# Reading the interface of a minibinder and a RelE/ParE family toxin

Our target is a RelE/ParE family toxin from a type II toxin-antitoxin system of Parabacteroides, or possibly one domain of that protein. The site consists mostly of loop residues, bordered by helix and strand.

The target sequence: MNLIWHPLALDDLAQIIGYCRHNFGMQTAKRVRTKYRSDINLLKTQPYLGFVEPLLKDVGSLEYHSLIIDCTKVIYTIHPEYVYIHILWNCRRQPERLCSEIENRTFVSL

The starting minibinder, 63 residues long: MKKEIIKKRLVNKYKHIWFYYNQYQDGEKLMELFKIIQKDADKYGVDVNEILKALHEEYRYEQ

Backbone model:
Amino acid sequence: MNLIWHPLALDDLAQIIGYCRHNFGMQTAKRVRTKYRSDINLLKTQPYLGFVEPLLKDVGSLEYHSLIIDCTKVIYTIHPEYVYIHILWNCRRQPERLCSEIENRTFVSL
Amino acid sequence: MKKEIIKKRLVNKYKHIWFYYNQYQDGEKLMELFKIIQKDADKYGVDVNEILKALHEEYRYEQ
Repeated sequence: MNLIWHPLALDDLAQIIGYCRHNFGMQTAKRVRTKYRSDINLLKTQPYLGFVEPLLKDVGSLEYHSLIIDCTKVIYTIHPEYVYIHILWNCRRQPERLCSEIENRTFVSL
Repeated sequence: MKKEIIKKRLVNKYKHIWFYYNQYQDGEKLMELFKIIQKDADKYGVDVNEILKALHEEYRYEQ
């Protein structure tokens, strides 16, 4: 099953890695990048790994799942032939803003 | 042994701790538990995805 990334979700990941590089150095950033890519790639074969995100239960007609890696929620949806990654959300941010951020991102069904 | 019986056994074996980690959104513990369930499911040729899906269905019902 393929992973399809919203372009802003790719930017979210780059920002997390960049933050780690700037504040904790290259060795930490490489470890974090490896962990995020490895854990997210599990969704190709294990799409039910993430819990159903209760903060998004009323958003549209989709069932949003959340895979937590460190302090980040990887918000995704399961489709017949692919998993769509919408946003990498910092758990320390105001949870109320998650709904509006998801709604502001244009979802493209394949 | 039928895979459906094994699936029910594995769901029952792990649901208490899975519900706990799910309720508190303990991502590290959920990932650790996933690896344990996967290893156990692999012994019987059961797809761990079906166990996780069943755990989600039971959790939704318990809400």

The target's loop presents Tyr48, Leu49 and Phe51, with Leu42 on a neighboring helix and the charged Glu63 and Lys73 also within reach. The binder meets them mainly through its second and third helices. All structures here are computed, so every effect on binding is a prediction rather than a measurement.

## Helices 2 and 3 against the target's loop

We begin with N49D, in the binder's helix 3. Asn49 rests against the target's Gln46 and Pro47 and hydrogen-bonds to the backbone of Thr45. May I ask whether this substitution is bad news for binding?

No, the prediction is good news, and N49D is carried forward. Asp49 gives up Thr45 but stays against Gln46 and Pro47, bonds through its own backbone to Gln46, and reaches Tyr48 with both packing and a hydrogen bond to that residue's backbone. A carboxylate is a good partner for an exposed backbone NH, which may anchor the loop better.

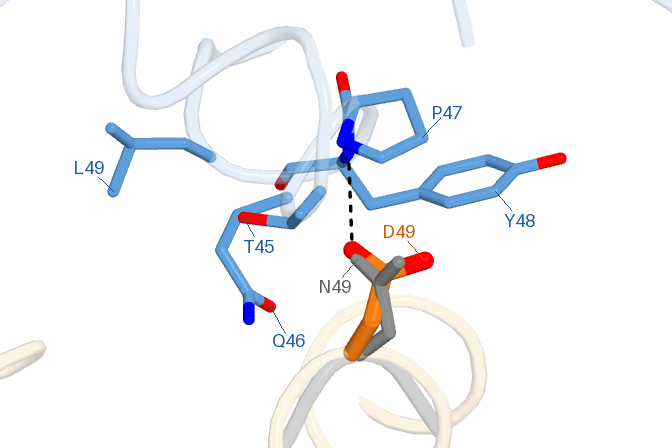
N49D beside target residues Thr45 to Leu49, with the old side chain in gray, the new one in orange and the target's residues in blue. In every panel, a dashed line is a polar contact in that particular model; the description keeps to bonds found in a majority of the models.

The next round pairs F34W with R60F. The binder's Phe34, in helix 2, lies against the target's Gln46 and Leu49, while Arg60, in helix 3, forms a salt bridge with the target's Glu63. Is this variant worse at binding than the best design so far?

Yes, it is predicted to be far worse, and it has no reliable placement on the target. Phenylalanine cannot form a salt bridge, and tryptophan may be too bulky, but we cannot divide the blame.

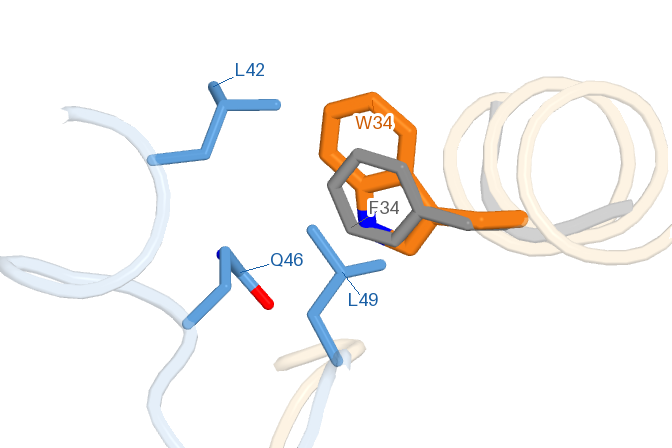
F34W with the target's Leu42, Gln46 and Leu49.

Now take F34L alone, which replaces the ring beside the target's Gln46 and Leu49 with a smaller hydrophobic group. Will it let the binder engage more strongly?

No, far less strongly, according to the prediction, and no convincing bound arrangement emerges. Hydrophobicity alone seems insufficient here; the reach and flat face of the ring probably matter.

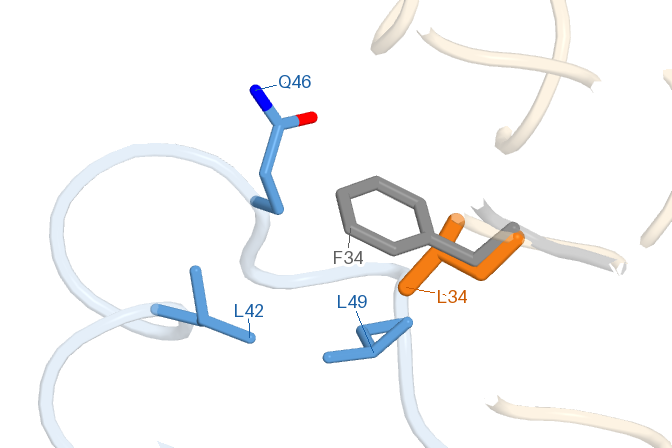
F34L laid onto the earlier design's pose, near the target's Leu42, Gln46 and Leu49.

Consider Q25E with G27V. Gln25, in a binder loop, touches the target's Phe51 and hydrogen-bonds to Lys73, while Gly27, in helix 2, just grazes the target's Ile68. Is the pair harmful or helpful?

Very harmful, the modeling suggests, leaving the binder's position uncertain. Glutamate near lysine sounds attractive, but it cannot donate hydrogen bonds as glutamine can, and valine restricts a backbone that glycine leaves flexible. Either change could be responsible.

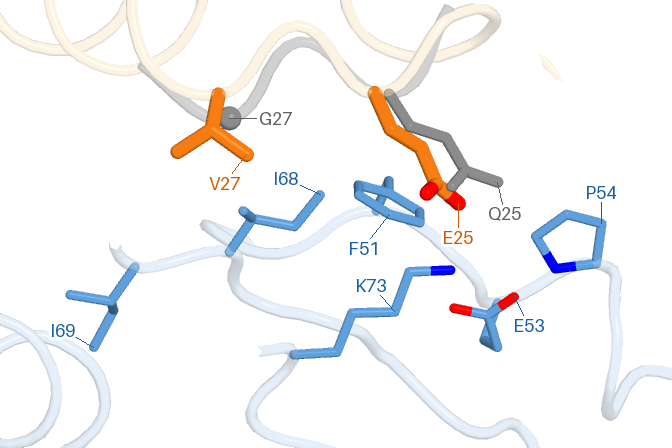
Q25E and G27V laid onto the earlier design's pose, with target residues including Phe51, Ile68 and Lys73.

## Helix 3 and the target's Glu63

R60H changes only the binder arginine that pairs with the target's Glu63. Would you say that is bad news for binding?

Yes, very bad news in the prediction. His60 merely brushes the target's Val52, and the salt bridge is gone. Although the binder's Asn22 gains contact with Phe51, its Asp49 loses hold of Pro47 and Tyr48. Histidine, short and mostly neutral, probably cannot secure this end of the helix.

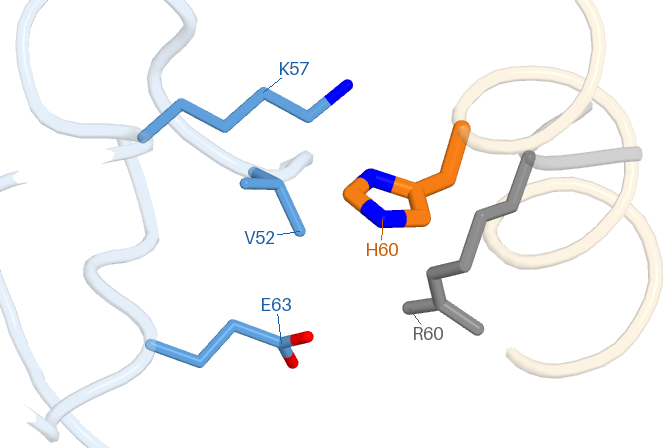
R60H with the target's Val52, Lys57 and Glu63.

This round combines Q38L, L52V and R60K. Gln38, in helix 2, only skims the target's Gln46; in helix 3, Leu52 leans on the target's Tyr48 and Arg60 pairs with Glu63. Does this variant bind worse than the best design so far?

Yes, it is computed to be far worse, with no trustworthy complex to inspect. Valine is shorter than leucine and less comfortable in a helix, so weaker packing on Tyr48 is one possible cause.

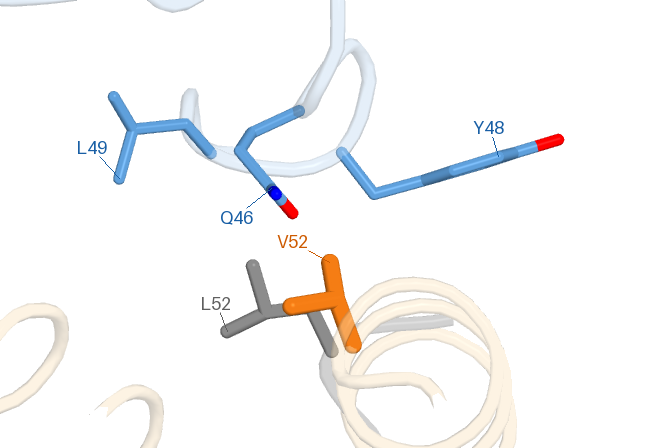
L52V laid onto the earlier design's pose, beside the target's Gln46, Tyr48 and Leu49.

R60K now comes with V48T. The binder's Val48, also in helix 3, has only a glancing contact with the target's Gln46, and Arg60 has its bridge to Glu63. Will these substitutions let the binder grip more strongly?

Yes, far more strongly in the prediction, and both join N49D in the best design so far. Lys60 keeps the salt bridge, Thr48 still hardly meets Gln46, and the binder's Phe34 gains packing on the target's Leu42. A subtly better seating may explain the gain, though neither substitution can claim it alone. Since lysine is tolerated here, suspicion for the previous round shifts toward Q38L or L52V.

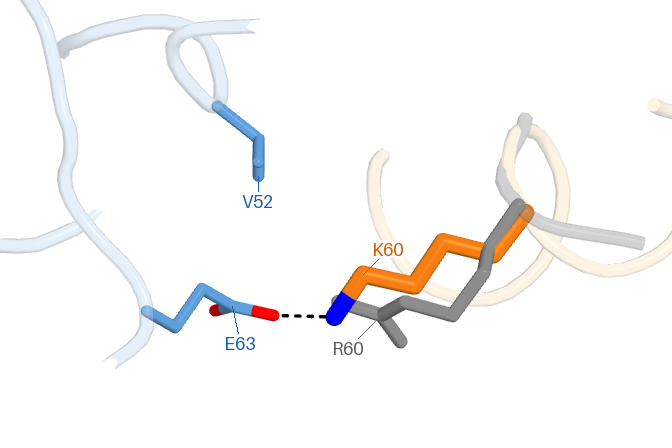
R60K with the target's Val52 and Glu63.

## Around the target's Tyr48 and Phe51

Next come N22W, D49I and H56K. Asn22, in helix 1, lightly touches the target's Phe51, and Asp49 holds the target's loop from Gln46 to Tyr48. His56, in helix 3, nestles against the target's Tyr48 and Phe51 and hydrogen-bonds to the backbones of Tyr48 and Gly50. Is this set harmful or helpful?

Harmful, apparently, and by a large computed margin. Trp22 spreads over the target's Gly50, Phe51, Ser66 and Ile68, while Lys56 keeps the aromatic contacts and bonds to Glu63 and His65. Yet Ile49 and Lys56 both lose their hydrogen bonds to the loop's backbone. Those bonds may be worth more than all the added contact.

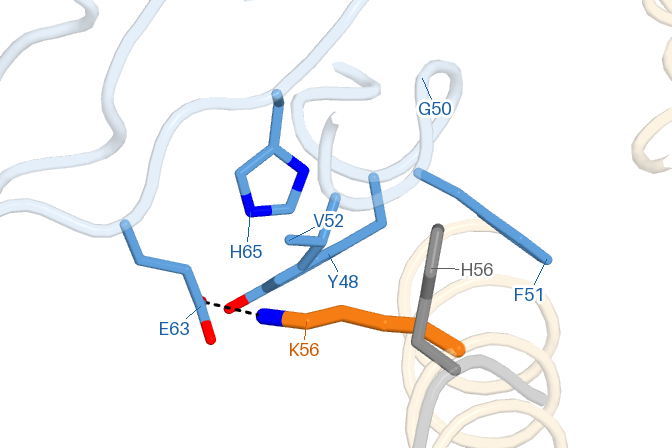
H56K among the target's Tyr48, Gly50, Phe51, Val52, Glu63 and His65.

Y59W enlarges a helix 3 tyrosine that has no lasting contact with the target. If I may ask, is that bad news for binding?

It is predicted to be neither good nor bad, and Tyr59 stays. Trp59 makes no lasting contact either, which probably explains the indifference.

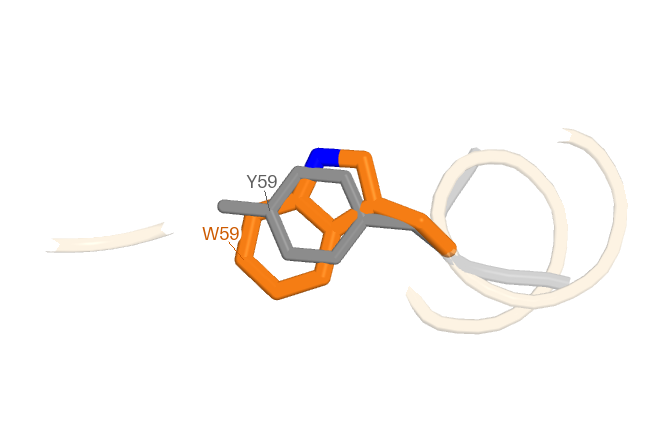
Y59W, with no target residue close enough to be drawn.

What about K53Y with H56K? The binder's Lys53, in helix 3, lies along the target's Tyr48, while His56 contacts Tyr48, Phe51 and the loop's backbone. Is this variant a poorer binder than the best design so far?

Yes, much poorer in the prediction. Tyr53 still meets Tyr48, and Lys56 touches Tyr48 and Val52 and pairs with Glu63, but lacks histidine's backbone bonds and Phe51 contact. Both variants containing H56K thus lose those bonds and fare badly, which implicates it without isolating it.

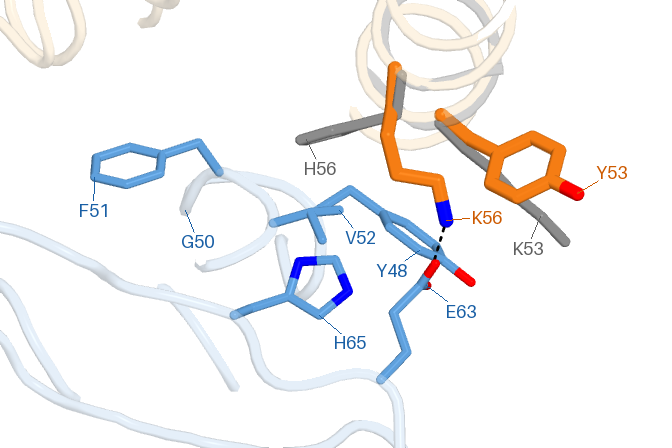
H56K and K53Y with target residues including Tyr48, Phe51, Val52 and Glu63.

## Helix 2 and its neighbors on the hydrophobic patch

This round brings G27F, M31W and K60H. Gly27 scarcely reaches the target's Ile68; Met31, also in helix 2, sits against the target's Asp39, Leu42 and Leu49; and Lys60 pairs with Glu63. Will the binder now engage more strongly?

No, it is expected to engage far less strongly. Phe27 covers Phe51 and Ile68, and Trp31 keeps methionine's partners while adding Leu67 and a hydrogen bond to the backbone of Ile68. However, His60 loses the salt bridge and the binder's Phe34 leaves Leu42. Histidine at position 60 is damaging by itself in the earlier round, so it is a likely contributor.

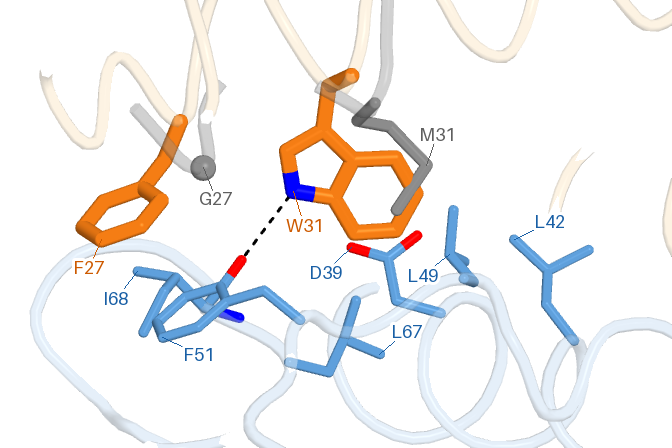
M31W and G27F with the target's Asp39, Leu42, Leu49, Phe51, Leu67 and Ile68.

Now consider N22V, K35Y and Q38K. The binder's Asn22 and Gln38 graze the target's Phe51 and Gln46, respectively, and Lys35, in helix 2, has no stable partner on the target. Are these changes harmful or helpful?

Helpful, the prediction says, and all three are carried forward. Val22 settles onto Phe51, Tyr35 brushes Leu42, and Lys38 makes no persistent contact. The binder's His56 loses its bond to the backbone of Tyr48 but keeps the one to Gly50. Better hydrophobic cover for Phe51 is a plausible reason for the gain, though the credit belongs to the group.

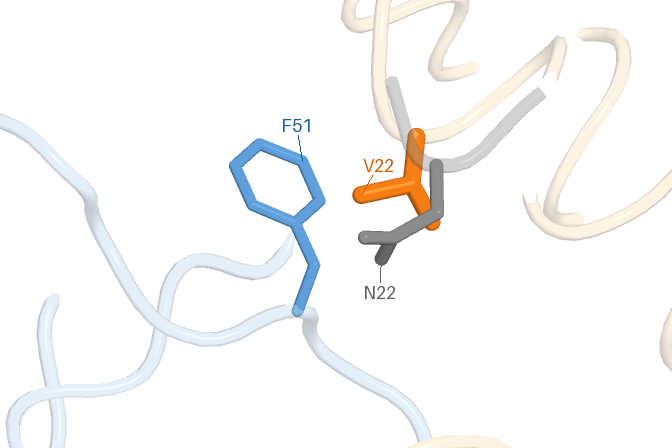
N22V beside the target's Phe51.

Take F34W with L52R. The binder's Phe34 now rests on the target's Leu42, Gln46 and Leu49, and Leu52 on Tyr48. Would you expect bad news for binding?

Yes, the predicted loss is large, and the binder adopts a different pose. Trp34 lies against the target's Asp11, Ala14 and Gln15, hydrogen-bonding to Asp11, while Arg52 meets Gln15 and sits near the like charge of Arg93. Added bulk and charge probably spoil the fit to the original patch.

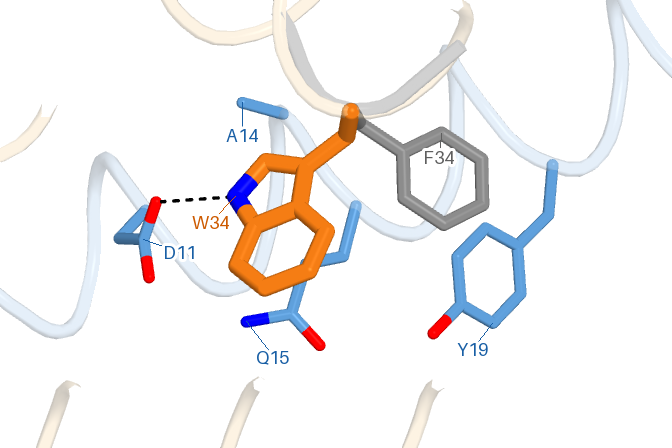
F34W with the old binder laid onto the new pose, near the target's Asp11, Ala14, Gln15 and Tyr19.

G27Y, L30F and M31N all fall in helix 2. Gly27 is at the fringe of the target's Ile68, Leu30 touches Phe51, and Met31 covers Asp39, Leu42 and Leu49. Is this variant worse at binding than the best design so far?

Yes, far worse as modeled. Tyr27 meets Phe51 and Ile68, and Phe30 meets Gly50 and Phe51, but Asn31 trades methionine's packing for a hydrogen bond to the backbone of Ile68. The binder's Gln25 also loses Phe51 and Lys73, and Phe34 loses Leu42, although His56 regains its bond to Tyr48. Uncovering the target's leucines or crowding out Gln25 could explain the result.

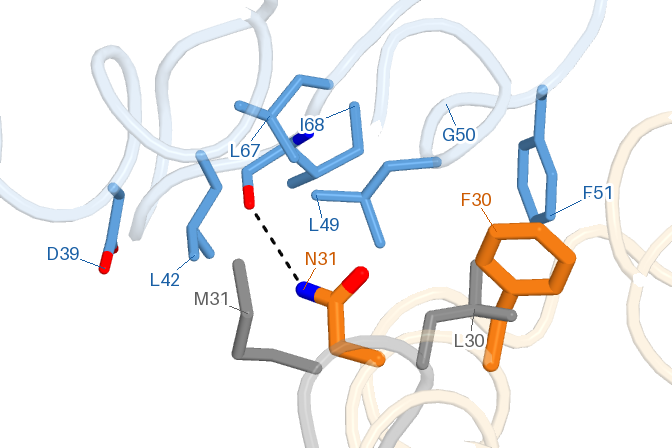
M31N and L30F with target residues including Asp39, Leu42, Leu49, Phe51 and Ile68.

Here F34L is paired with K53E. The binder's Phe34 spans the target's Leu42, Gln46 and Leu49, and Lys53 flanks Tyr48. Will the pair strengthen the binder's hold?

No, the predicted hold is far weaker, and the binder finds no dependable position. That echoes F34L alone, so we learn little about glutamate at position 53.

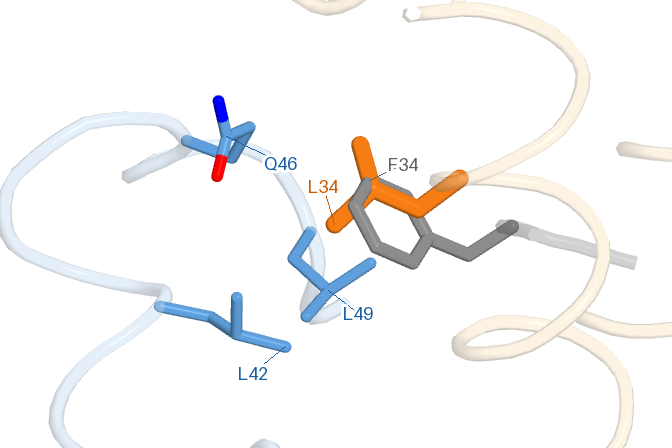
F34L beside the target's Leu42, Gln46 and Leu49.

F34L with L52F swaps two binder side chains: the phenylalanine on the target's Leu42, Gln46 and Leu49, and the leucine on Tyr48. Is the exchange harmful or helpful?

Very harmful, by the prediction. Leu34 retains only Leu49. Phe52 reaches both Tyr48 and Leu49, and the binder's Thr48 closes on Gln46, but a ring on helix 3 apparently cannot replace the one lost from helix 2.

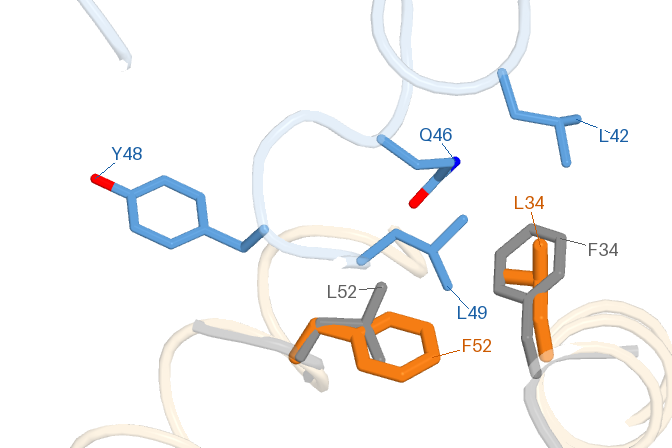
F34L and L52F with the target's Leu42, Gln46, Tyr48 and Leu49.

## The whole interface

The best design overall carries N22V, K35Y, Q38K, V48T, N49D and R60K, and is predicted to bind far better than the starting design.

Its sequence: MKKEIIKKRLVNKYKHIWFYYVQYQDGEKLMELFYIIKKDADKYGVDTDEILKALHEEYKYEQ

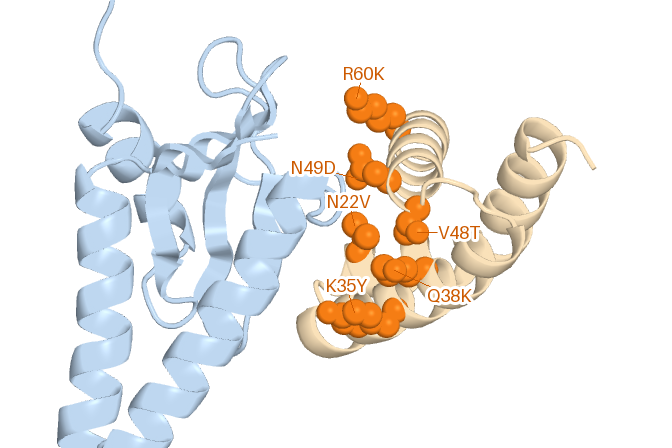
The final complex, with the target in pale blue, the binder in pale orange and the side chains that differ from the start as orange spheres.

So what does this target want? Over its Leu42 and Leu49, the predictions favor phenylalanine at binder position 34 and a hydrophobic side chain such as methionine at 31. The best design also sets Leu52 and Lys53 against the target's Tyr48, and surrounds Phe51 with Val22, Leu30 and Gln25, the last also bonding to Lys73.

For the target loop's backbone, the predictions favor hydrogen-bonding partners: aspartate at binder position 49 and histidine at 56. Opposite the target's Glu63, they favor a long, positive side chain at 60, which is lysine in the best design.

They argue most directly against leucine at 34 and histidine at 60. Tryptophan at 34, asparagine at 31 and lysine at 56 also look unfavorable, though each appears only alongside other substitutions. Above all, the predictions favor keeping the existing packing, backbone bonds and salt bridge over trading them for the extra contacts of larger side chains.